Design review of a nanobody against a Campylobacter DUF4102 domain-containing protein

The surface covered by this nanobody spanned strands, a loop and a helical face of its target, a DUF4102 domain-containing protein from Campylobacter. It mixed exposed hydrophobic side chains with polar and charged ones. All structures and binding effects described here were computed, and none was measured.

Target sequence: MLNDTKIKALKAKENKYHIADFDNLLLCVYPSGKKTFMFNYKCPKTLKYKRLTLGEYPILSLTNARKQKDNLKIQR

Starting nanobody: QVQLQESGGGLVQPGGSLRLSCAASGSILSDYTVGWYRQPPGKQREWVATILINGHIVYADSVKGRFAISRDNAKNTVYLQMNDLKPEDTAVYYCNARSDYHSSWGQGTQVTVSS

The two are predicted to dock like this:
Amino acid sequence: MLNDTKIKALKAKENKYHIADFDNLLLCVYPSGKKTFMFNYKCPKTLKYKRLTLGEYPILSLTNARKQKDNLKIQR
Amino acid sequence: QVQLQESGGGLVQPGGSLRLSCAASGSILSDYTVGWYRQPPGKQREWVATILINGHIVYADSVKGRFAISRDNAKNTVYLQMNDLKPEDTAVYYCNARSDYHSSWGQGTQVTVSS
Repeated sequence: MLNDTKIKALKAKENKYHIADFDNLLLCVYPSGKKTFMFNYKCPKTLKYKRLTLGEYPILSLTNARKQKDNLKIQR
Repeated sequence: QVQLQESGGGLVQPGGSLRLSCAASGSILSDYTVGWYRQPPGKQREWVATILINGHIVYADSVKGRFAISRDNAKNTVYLQMNDLKPEDTAVYYCNARSDYHSSWGQGTQVTVSS
């Protein structure tokens, strides 16, 4: 699981990479240093996963990203 | 790159309604995650509502049931319908459009809820 200390310590690399929180919430770290929350959504009709962009850390907080993920799990 | 312009803010009494618009140019807004954020006086910008590229909508708890986000693809515009406004909703409201590699903010529109 993530926390703000871990997120702030993450460094940009040559290629974007992902760090998992839980329940398919991901944080993507871009080469620019931008950090963006994503949700790995399983479409109930196709049964395929689709990665949805939620918003950029820290303006979208970890707490609110988790709330968005929880709401999106219900809307399935 | 997408450019965003918010409009529709103003002064309204408690219990009143406003509809904010986030008009986009330079790109198709339905290709972006579009979120509304607000900055109350003396506070940090906080998340309000989001419409995802697949059309799913999520709201902050403080506005759920009072605010409604929608998208009009023909007008390349996202709306925020704000009902039952309260003094606590006073803020500058910003829209944000985000894709994998691009992010744009509007300049904001002031909403003031006061007697």

Numbering ran sequentially along each chain, without an antibody scheme. Each step mutated the best nanobody so far, called the reference, and was compared with it.

1. The opening mutations were threonine 33 to valine, isoleucine 53 to valine and tyrosine 101 to glycine. Binder Thr33 had hydrogen-bonded to the backbone of target Thr53, Ile53 had rested on target Leu52, and Tyr101 had lacked a steady partner. Model output showed greatly impaired binding. No reliable pose emerged. Valine could not supply the hydroxyl bond, which was one possible cause.

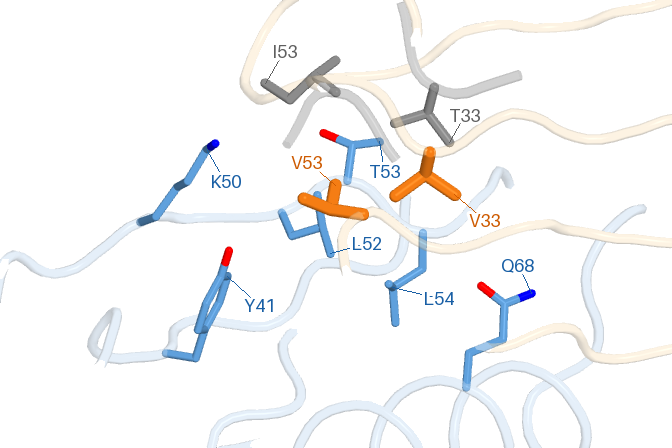
Threonine 33 to valine and isoleucine 53 to valine near target Leu52, Thr53 and Leu54, with old side chains gray, new ones orange and target residues blue. The close-ups each come from a single predicted structure, whose polar contacts are dashed; a bond that most other predictions lack is treated as absent in the text.

2. In CDR3, serine 99 and tyrosine 101 both went to isoleucine. Ser99 had only grazed target Thr53, and Tyr101 had held no lasting contact. Binding-wise, the variant was predicted to be severely impaired. It could not be placed confidently on the target, and the sparse original contacts did not explain why.

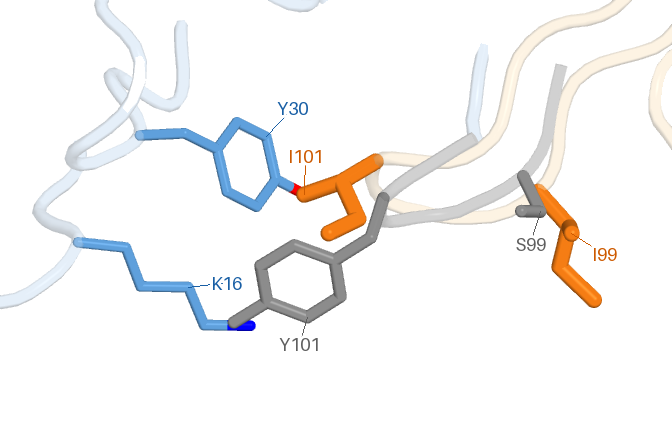
Serine 99 and tyrosine 101 to isoleucine, with target Lys16 and Tyr30.

3. This step combined isoleucine 57 to serine, tyrosine 59 to threonine and arginine 98 to tyrosine. The Ile57 backbone had bonded to target Gln75, Tyr59 had brushed target Asn71, and Arg98 had formed a salt bridge with target Glu56 near target Lys34. The reference remained the better predicted binder. Ser57 kept the backbone bond, Thr59 had no steady partner, and Tyr98 lay along the strands. Retaining bulk at 98 without the salt bridge may have contributed.

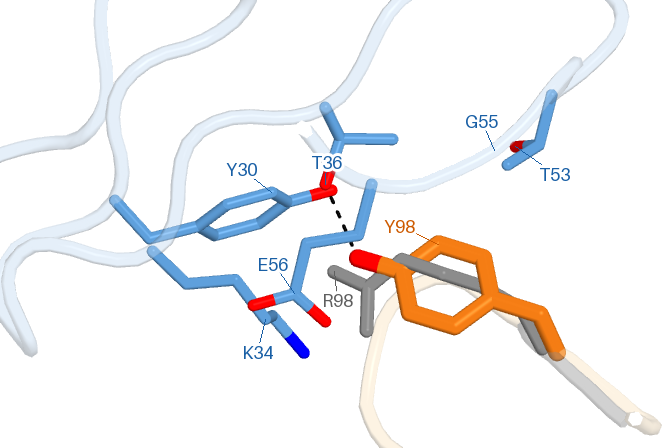
Arginine 98 to tyrosine, with target Lys34, Thr36, Thr53 and Glu56.

4. Histidine 56 went to tyrosine and tyrosine 101 to phenylalanine. His56 had lain against target Tyr41 and Leu72, while Tyr101 had been without a regular partner. Against the target, the variant was modelled to perform worse than the reference. Tyr56 added a hydrogen bond to target Tyr41 and contact with Gln75, and Phe101 stayed unengaged. These contacts did not account for the decline.

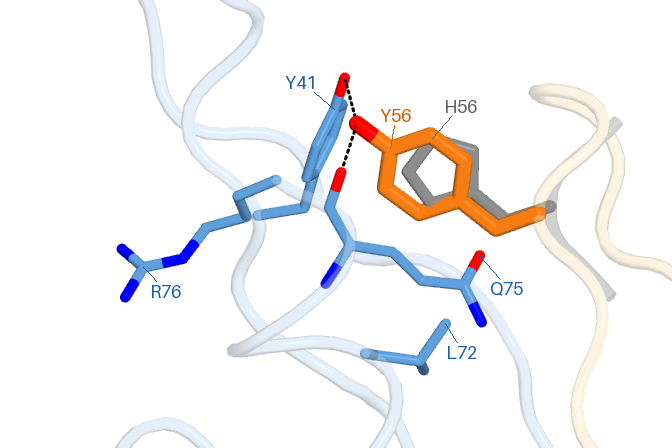
Histidine 56 to tyrosine, beside target Tyr41, Leu72 and Gln75.

5. Leucine 52 to phenylalanine was paired with arginine 98 to alanine. Binder Leu52 had touched target Leu54 and Leu72, and Arg98 had paired with target Glu56 close to the positive Lys34. The model indicated improved binding, and this variant became the reference. Phe52 additionally reached target Leu52, while Ala98 scarcely met the target. Binder Asp100 gained contact with target Met38, and Tyr101 bonded to target Lys16. Fuller coverage of the leucine patch, relief of charge repulsion or both may have outweighed the lost salt bridge.

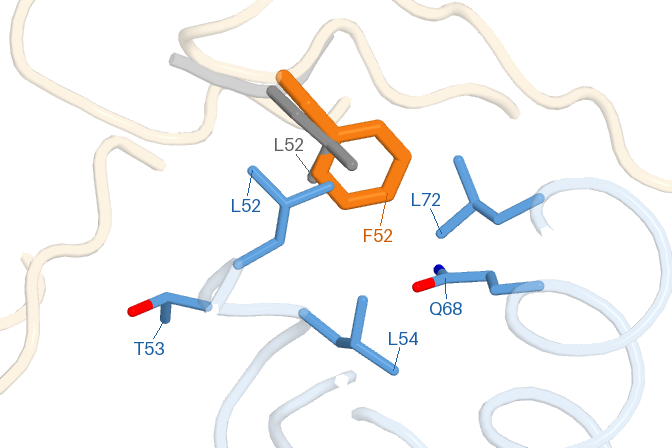
Leucine 52 to phenylalanine, among target Leu52, Leu54 and Leu72.

6. The mutations were threonine 33 to serine, phenylalanine 52 to glutamine and histidine 56 to asparagine. Thr33 had bonded to target Thr53, Phe52 had covered the leucine patch, and His56 had contacted target Leu72 and bonded to Gln75. Predicted binding was heavily impaired. Gln52 retained only target Leu72, and Ser33 and Asn56 made marginal contact. A polar amide probably covered the hydrophobic patch poorly, though its effect was not isolated.

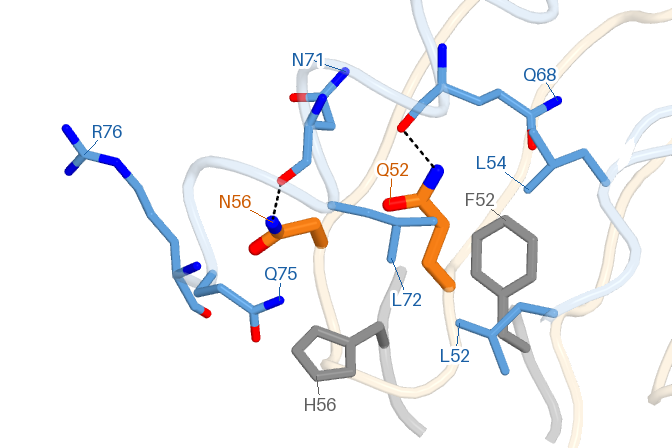
Phenylalanine 52 to glutamine and histidine 56 to asparagine, with target Leu52, Leu54, Leu72 and Gln75.

7. Serine 99 went to phenylalanine and serine 103 to methionine. Ser99 had skimmed target Thr53, and Ser103 had hydrogen-bonded to target Glu56. The reference was expected to be by far the better binder. Met103 lay against target Gly55 and Glu56 without that bond, Phe99 gained nothing, and binder Asp100 left target Met38. The added bulk may have displaced CDR3.

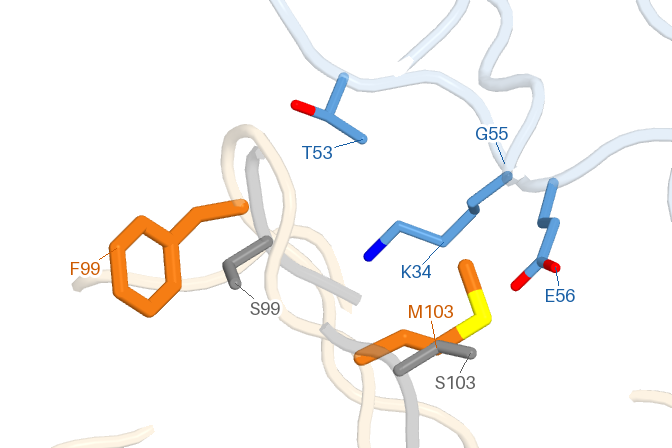
Serine 99 to phenylalanine and serine 103 to methionine, near target Thr53, Gly55 and Glu56.

8. Histidine 56 to asparagine came with valine 58 to threonine. His56 had bonded to target Gln75, and Val58 had sat against target Gln68, Asn71 and Leu72. The variant performed worse than the reference in the prediction. Asn56 kept only target Leu72, while Thr58 retained its neighbours. The lost bond or the extra polarity beside a leucine could have been responsible.

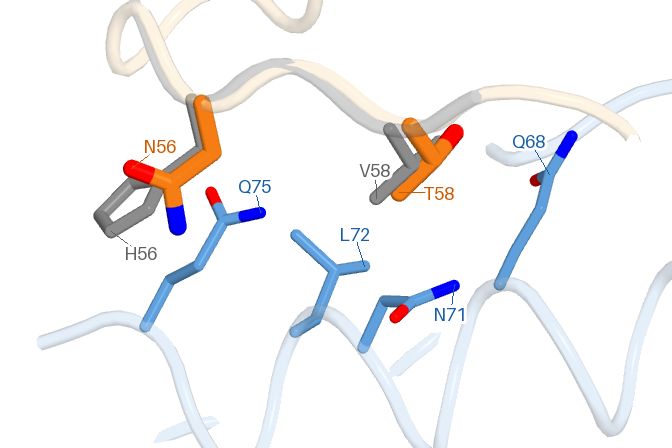
Histidine 56 to asparagine and valine 58 to threonine, beside target Gln68, Leu72 and Gln75.

9. This step took isoleucine 53 to tyrosine, valine 58 to asparagine and serine 99 to glutamine. Ile53 had touched target Leu52, Val58 the helical face, and Ser99, faintly, target Thr53. The computed result was impaired binding. Tyr53 reached target Lys50, and Asn58 bonded to target Gln68 and Asn71 but left Leu72. Gln99 stayed peripheral, and binder Asp100 lost target Met38. The new hydrogen bonds, which compete with water, perhaps failed to repay the lost packing.

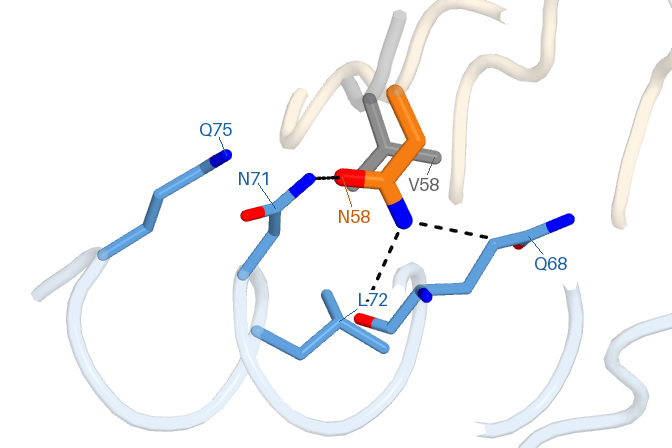
Valine 58 to asparagine, with target Gln68, Asn71 and Leu72.

10. Tyrosine 59 went to tryptophan and histidine 102 to tyrosine. Tyr59 had lacked steady contact, and His102 had just reached target Lys34. Binding-wise, the variant was predicted to be essentially unchanged, so the reference stayed. Both new rings remained at the fringe, which probably explained the tolerance. The bond from binder Tyr101 to target Lys16 disappeared without evident cost.

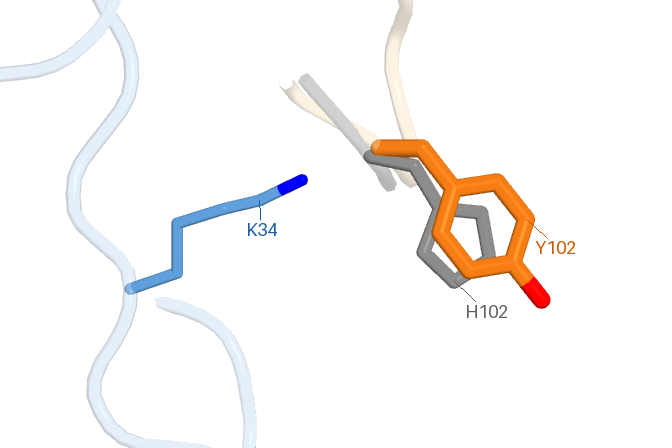
Histidine 102 to tyrosine, beside target Lys34.

11. The mutations were phenylalanine 52 to proline, valine 58 to phenylalanine and tyrosine 101 to valine. Phe52 had covered the leucine patch, Val58 had met the helical face, and Tyr101 had engaged target Lys16 and Tyr30. The reference remained much the better binder in the model. No dependable pose was found. Proline may have distorted CDR2, but crowding at 58 or losing the ring at 101 was also plausible.

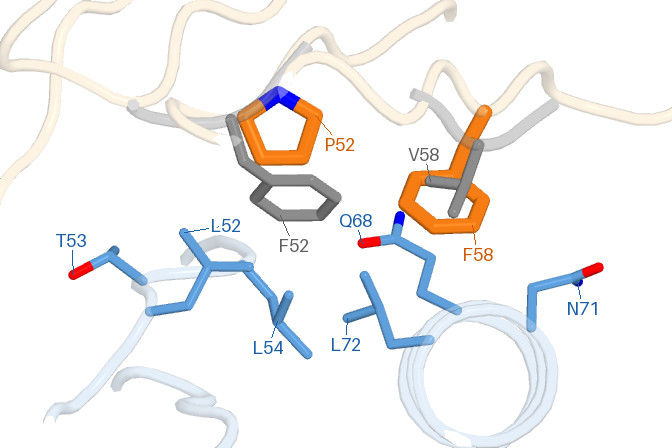
Phenylalanine 52 to proline and valine 58 to phenylalanine, near target Leu52, Leu54, Gln68 and Leu72.

12. Threonine 33 went to serine, asparagine 54 to leucine and histidine 56 to asparagine. The old residues had hydrogen-bonded to target Thr53, Tyr41 and Gln75, respectively. Against the target, the variant was predicted to perform far better, and it became the reference. Ser33 kept its bond, binder Leu54 nestled against target Tyr41, Lys50 and Leu52, and Asn56 bonded to target Tyr41 and Gln75. Binder Ile53 also reached target Lys50. Leucine seemingly extended the hydrophobic contact while Asn56 took over the bond to target Tyr41. Ser33 and Asn56 had also appeared in step 6, so their value probably depended on their neighbours.

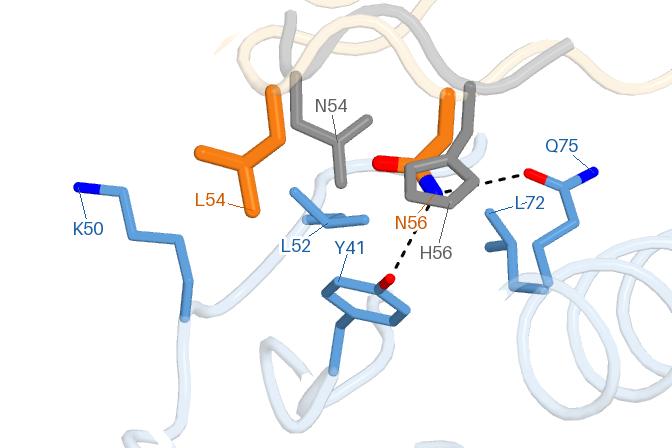
Asparagine 54 to leucine and histidine 56 to asparagine, with target Tyr41, Lys50, Leu52 and Gln75.

13. Leucine 54 to asparagine and alanine 98 to arginine restored two starting residues. Binder Leu54 had touched target Tyr41, Lys50 and Leu52, while Ala98 had grazed target Thr53. Model output showed sharply impaired binding. Asn54 bonded to target Tyr41 and Arg98 regained its salt bridge with target Glu56, but CDR2 lost target Lys50 and Ser33 lost target Thr53. The restored polar pairs were apparently worth less than the contacts surrendered.

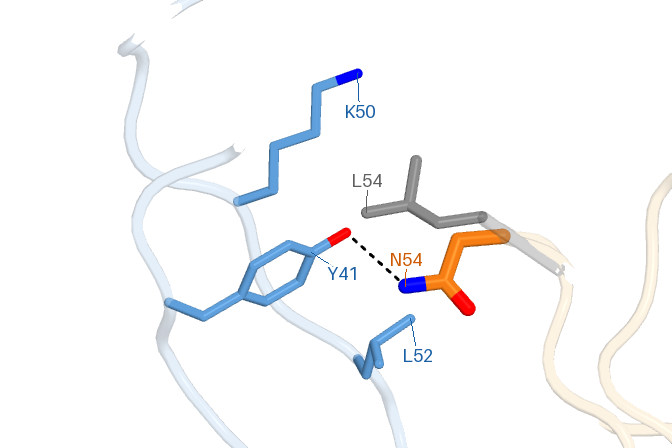
Leucine 54 to asparagine, beside target Tyr41, Lys50 and Leu52.

14. Isoleucine 53 went to methionine and serine 99 to histidine. Ile53 had rested on target Lys50 and Leu52, and Ser99 had brushed target Thr53. In modelled binding, the variant was impaired. Met53 hardly reached target Leu52, and His99 added no contact. Flexible methionine may have fitted the strand less well than branched isoleucine, though histidine could also have contributed.

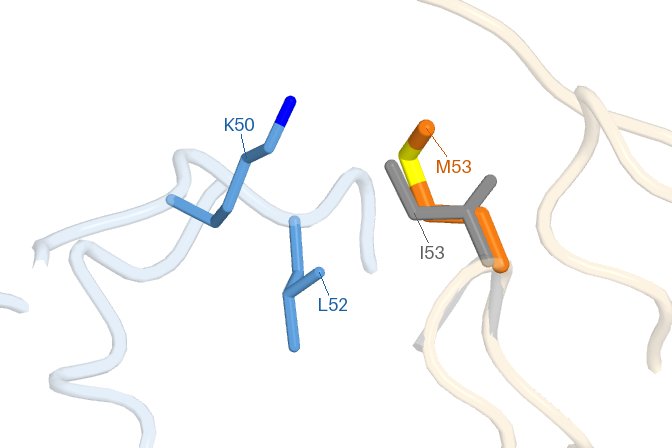
Isoleucine 53 to methionine, near target Lys50 and Leu52.

15. Asparagine 56 to alanine was combined with alanine 98 to methionine. Asn56 had bonded to target Tyr41 and Gln75, and Ala98 had lightly met target Thr53. The reference was predicted to stay the better binder. Ala56 lost both bonds, Met98 lay on target Thr53 and Gly55, and Ser33 lost its hold on target Thr53. That last loss echoed step 13, suggesting that a long side chain at 98 interfered with Ser33.

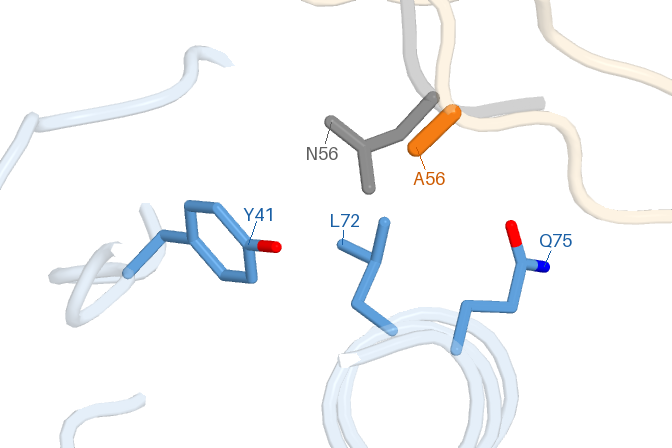
Asparagine 56 to alanine, with target Tyr41, Leu72 and Gln75.

16. Valine 58 went to asparagine and serine 99 to aspartate. Val58 had contacted target Gln68 and Leu72, and Ser99 had skimmed target Thr53. The variant was computed to perform far worse than the reference. Asn58 bonded to target Gln68 but again left Leu72, while the Asp99 backbone bonded to target Thr53. Lost hydrophobic contact was a likely cost, possibly compounded by a negative charge in the region of target Glu56.

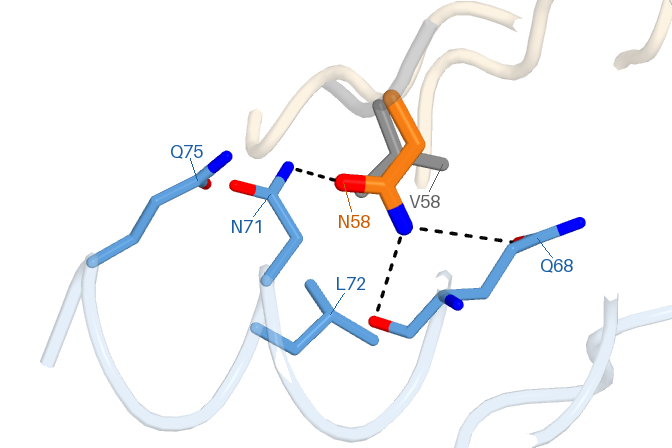
Valine 58 to asparagine, beside target Gln68, Asn71 and Leu72.

17. Serine 33 to isoleucine came with tyrosine 101 to leucine. Ser33 had bonded to the backbone of target Thr53, and Tyr101 had engaged target Lys16 and Tyr30. The model gave greatly impaired binding. The variant had no trustworthy pose. As in step 1, the hydroxyl at 33 and the ring at 101 were removed together, and either could have mattered.

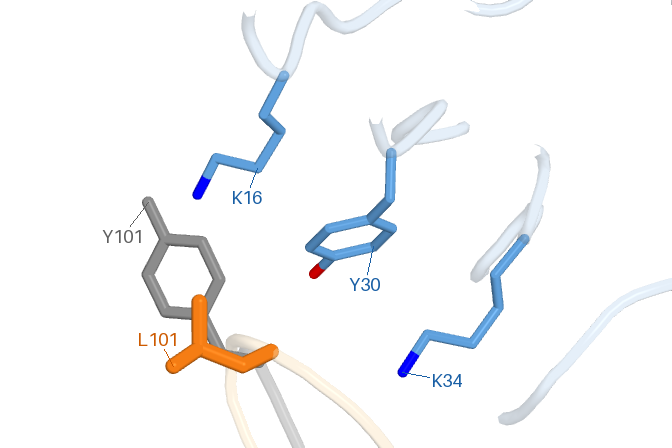
Tyrosine 101 to leucine, laid onto the reference pose, with target Lys16, Tyr30 and Lys34.

The best design overall came from step 12 and was predicted to bind far better than the start, with a confidently modelled interface. It carried leucine 52 to phenylalanine and arginine 98 to alanine from step 5, plus threonine 33 to serine, asparagine 54 to leucine and histidine 56 to asparagine.

Final nanobody: QVQLQESGGGLVQPGGSLRLSCAASGSILSDYSVGWYRQPPGKQREWVATIFILGNIVYADSVKGRFAISRDNAKNTVYLQMNDLKPEDTAVYYCNAASDYHSSWGQGTQVTVSS

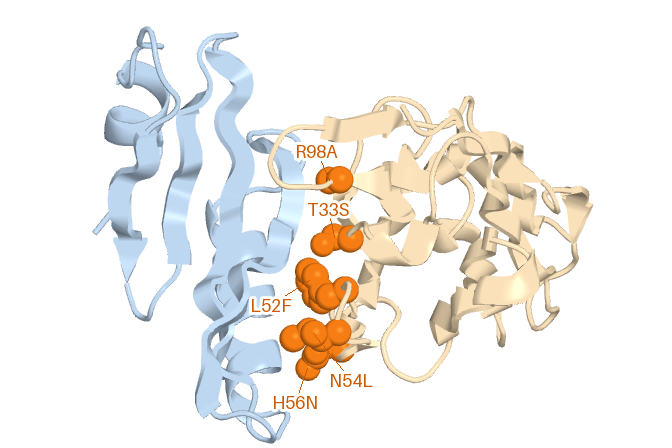
The whole final complex, with the target pale blue, the binder pale orange and side chains differing from the start as orange spheres.

The predictions favored a largely hydrophobic CDR2, although mutations always came in groups and individual preferences remained inferences. Binder Phe52 covered target Leu52, Leu54 and Leu72, aliphatic binder residues 53 and 54 met target Lys50 and Leu52, and Val58 rested on the helix. In that setting, Asn56 linked target Tyr41 and Gln75. Elsewhere in the binder, the predictions favored a small hydroxyl side chain at 33, alanine at 98, serine at 99 and tyrosine at 101. Several unmutated binder residues also carried the interface: Tyr37, Arg45 and Trp105 on target Ile59, Trp47 on target Leu60, Asn64 and Gln68, and Asp61 and Asp100 in salt bridges with target Lys67 and Lys16, respectively.

The predictions disfavored designs with polar side chains at binder positions 52 or 58, larger ones at 98 or 99, or no aromatic ring at 101, a loss that always coincided with an uncertain pose. They also argued against trading hydrophobic contact with the target's leucines for extra hydrogen bonds.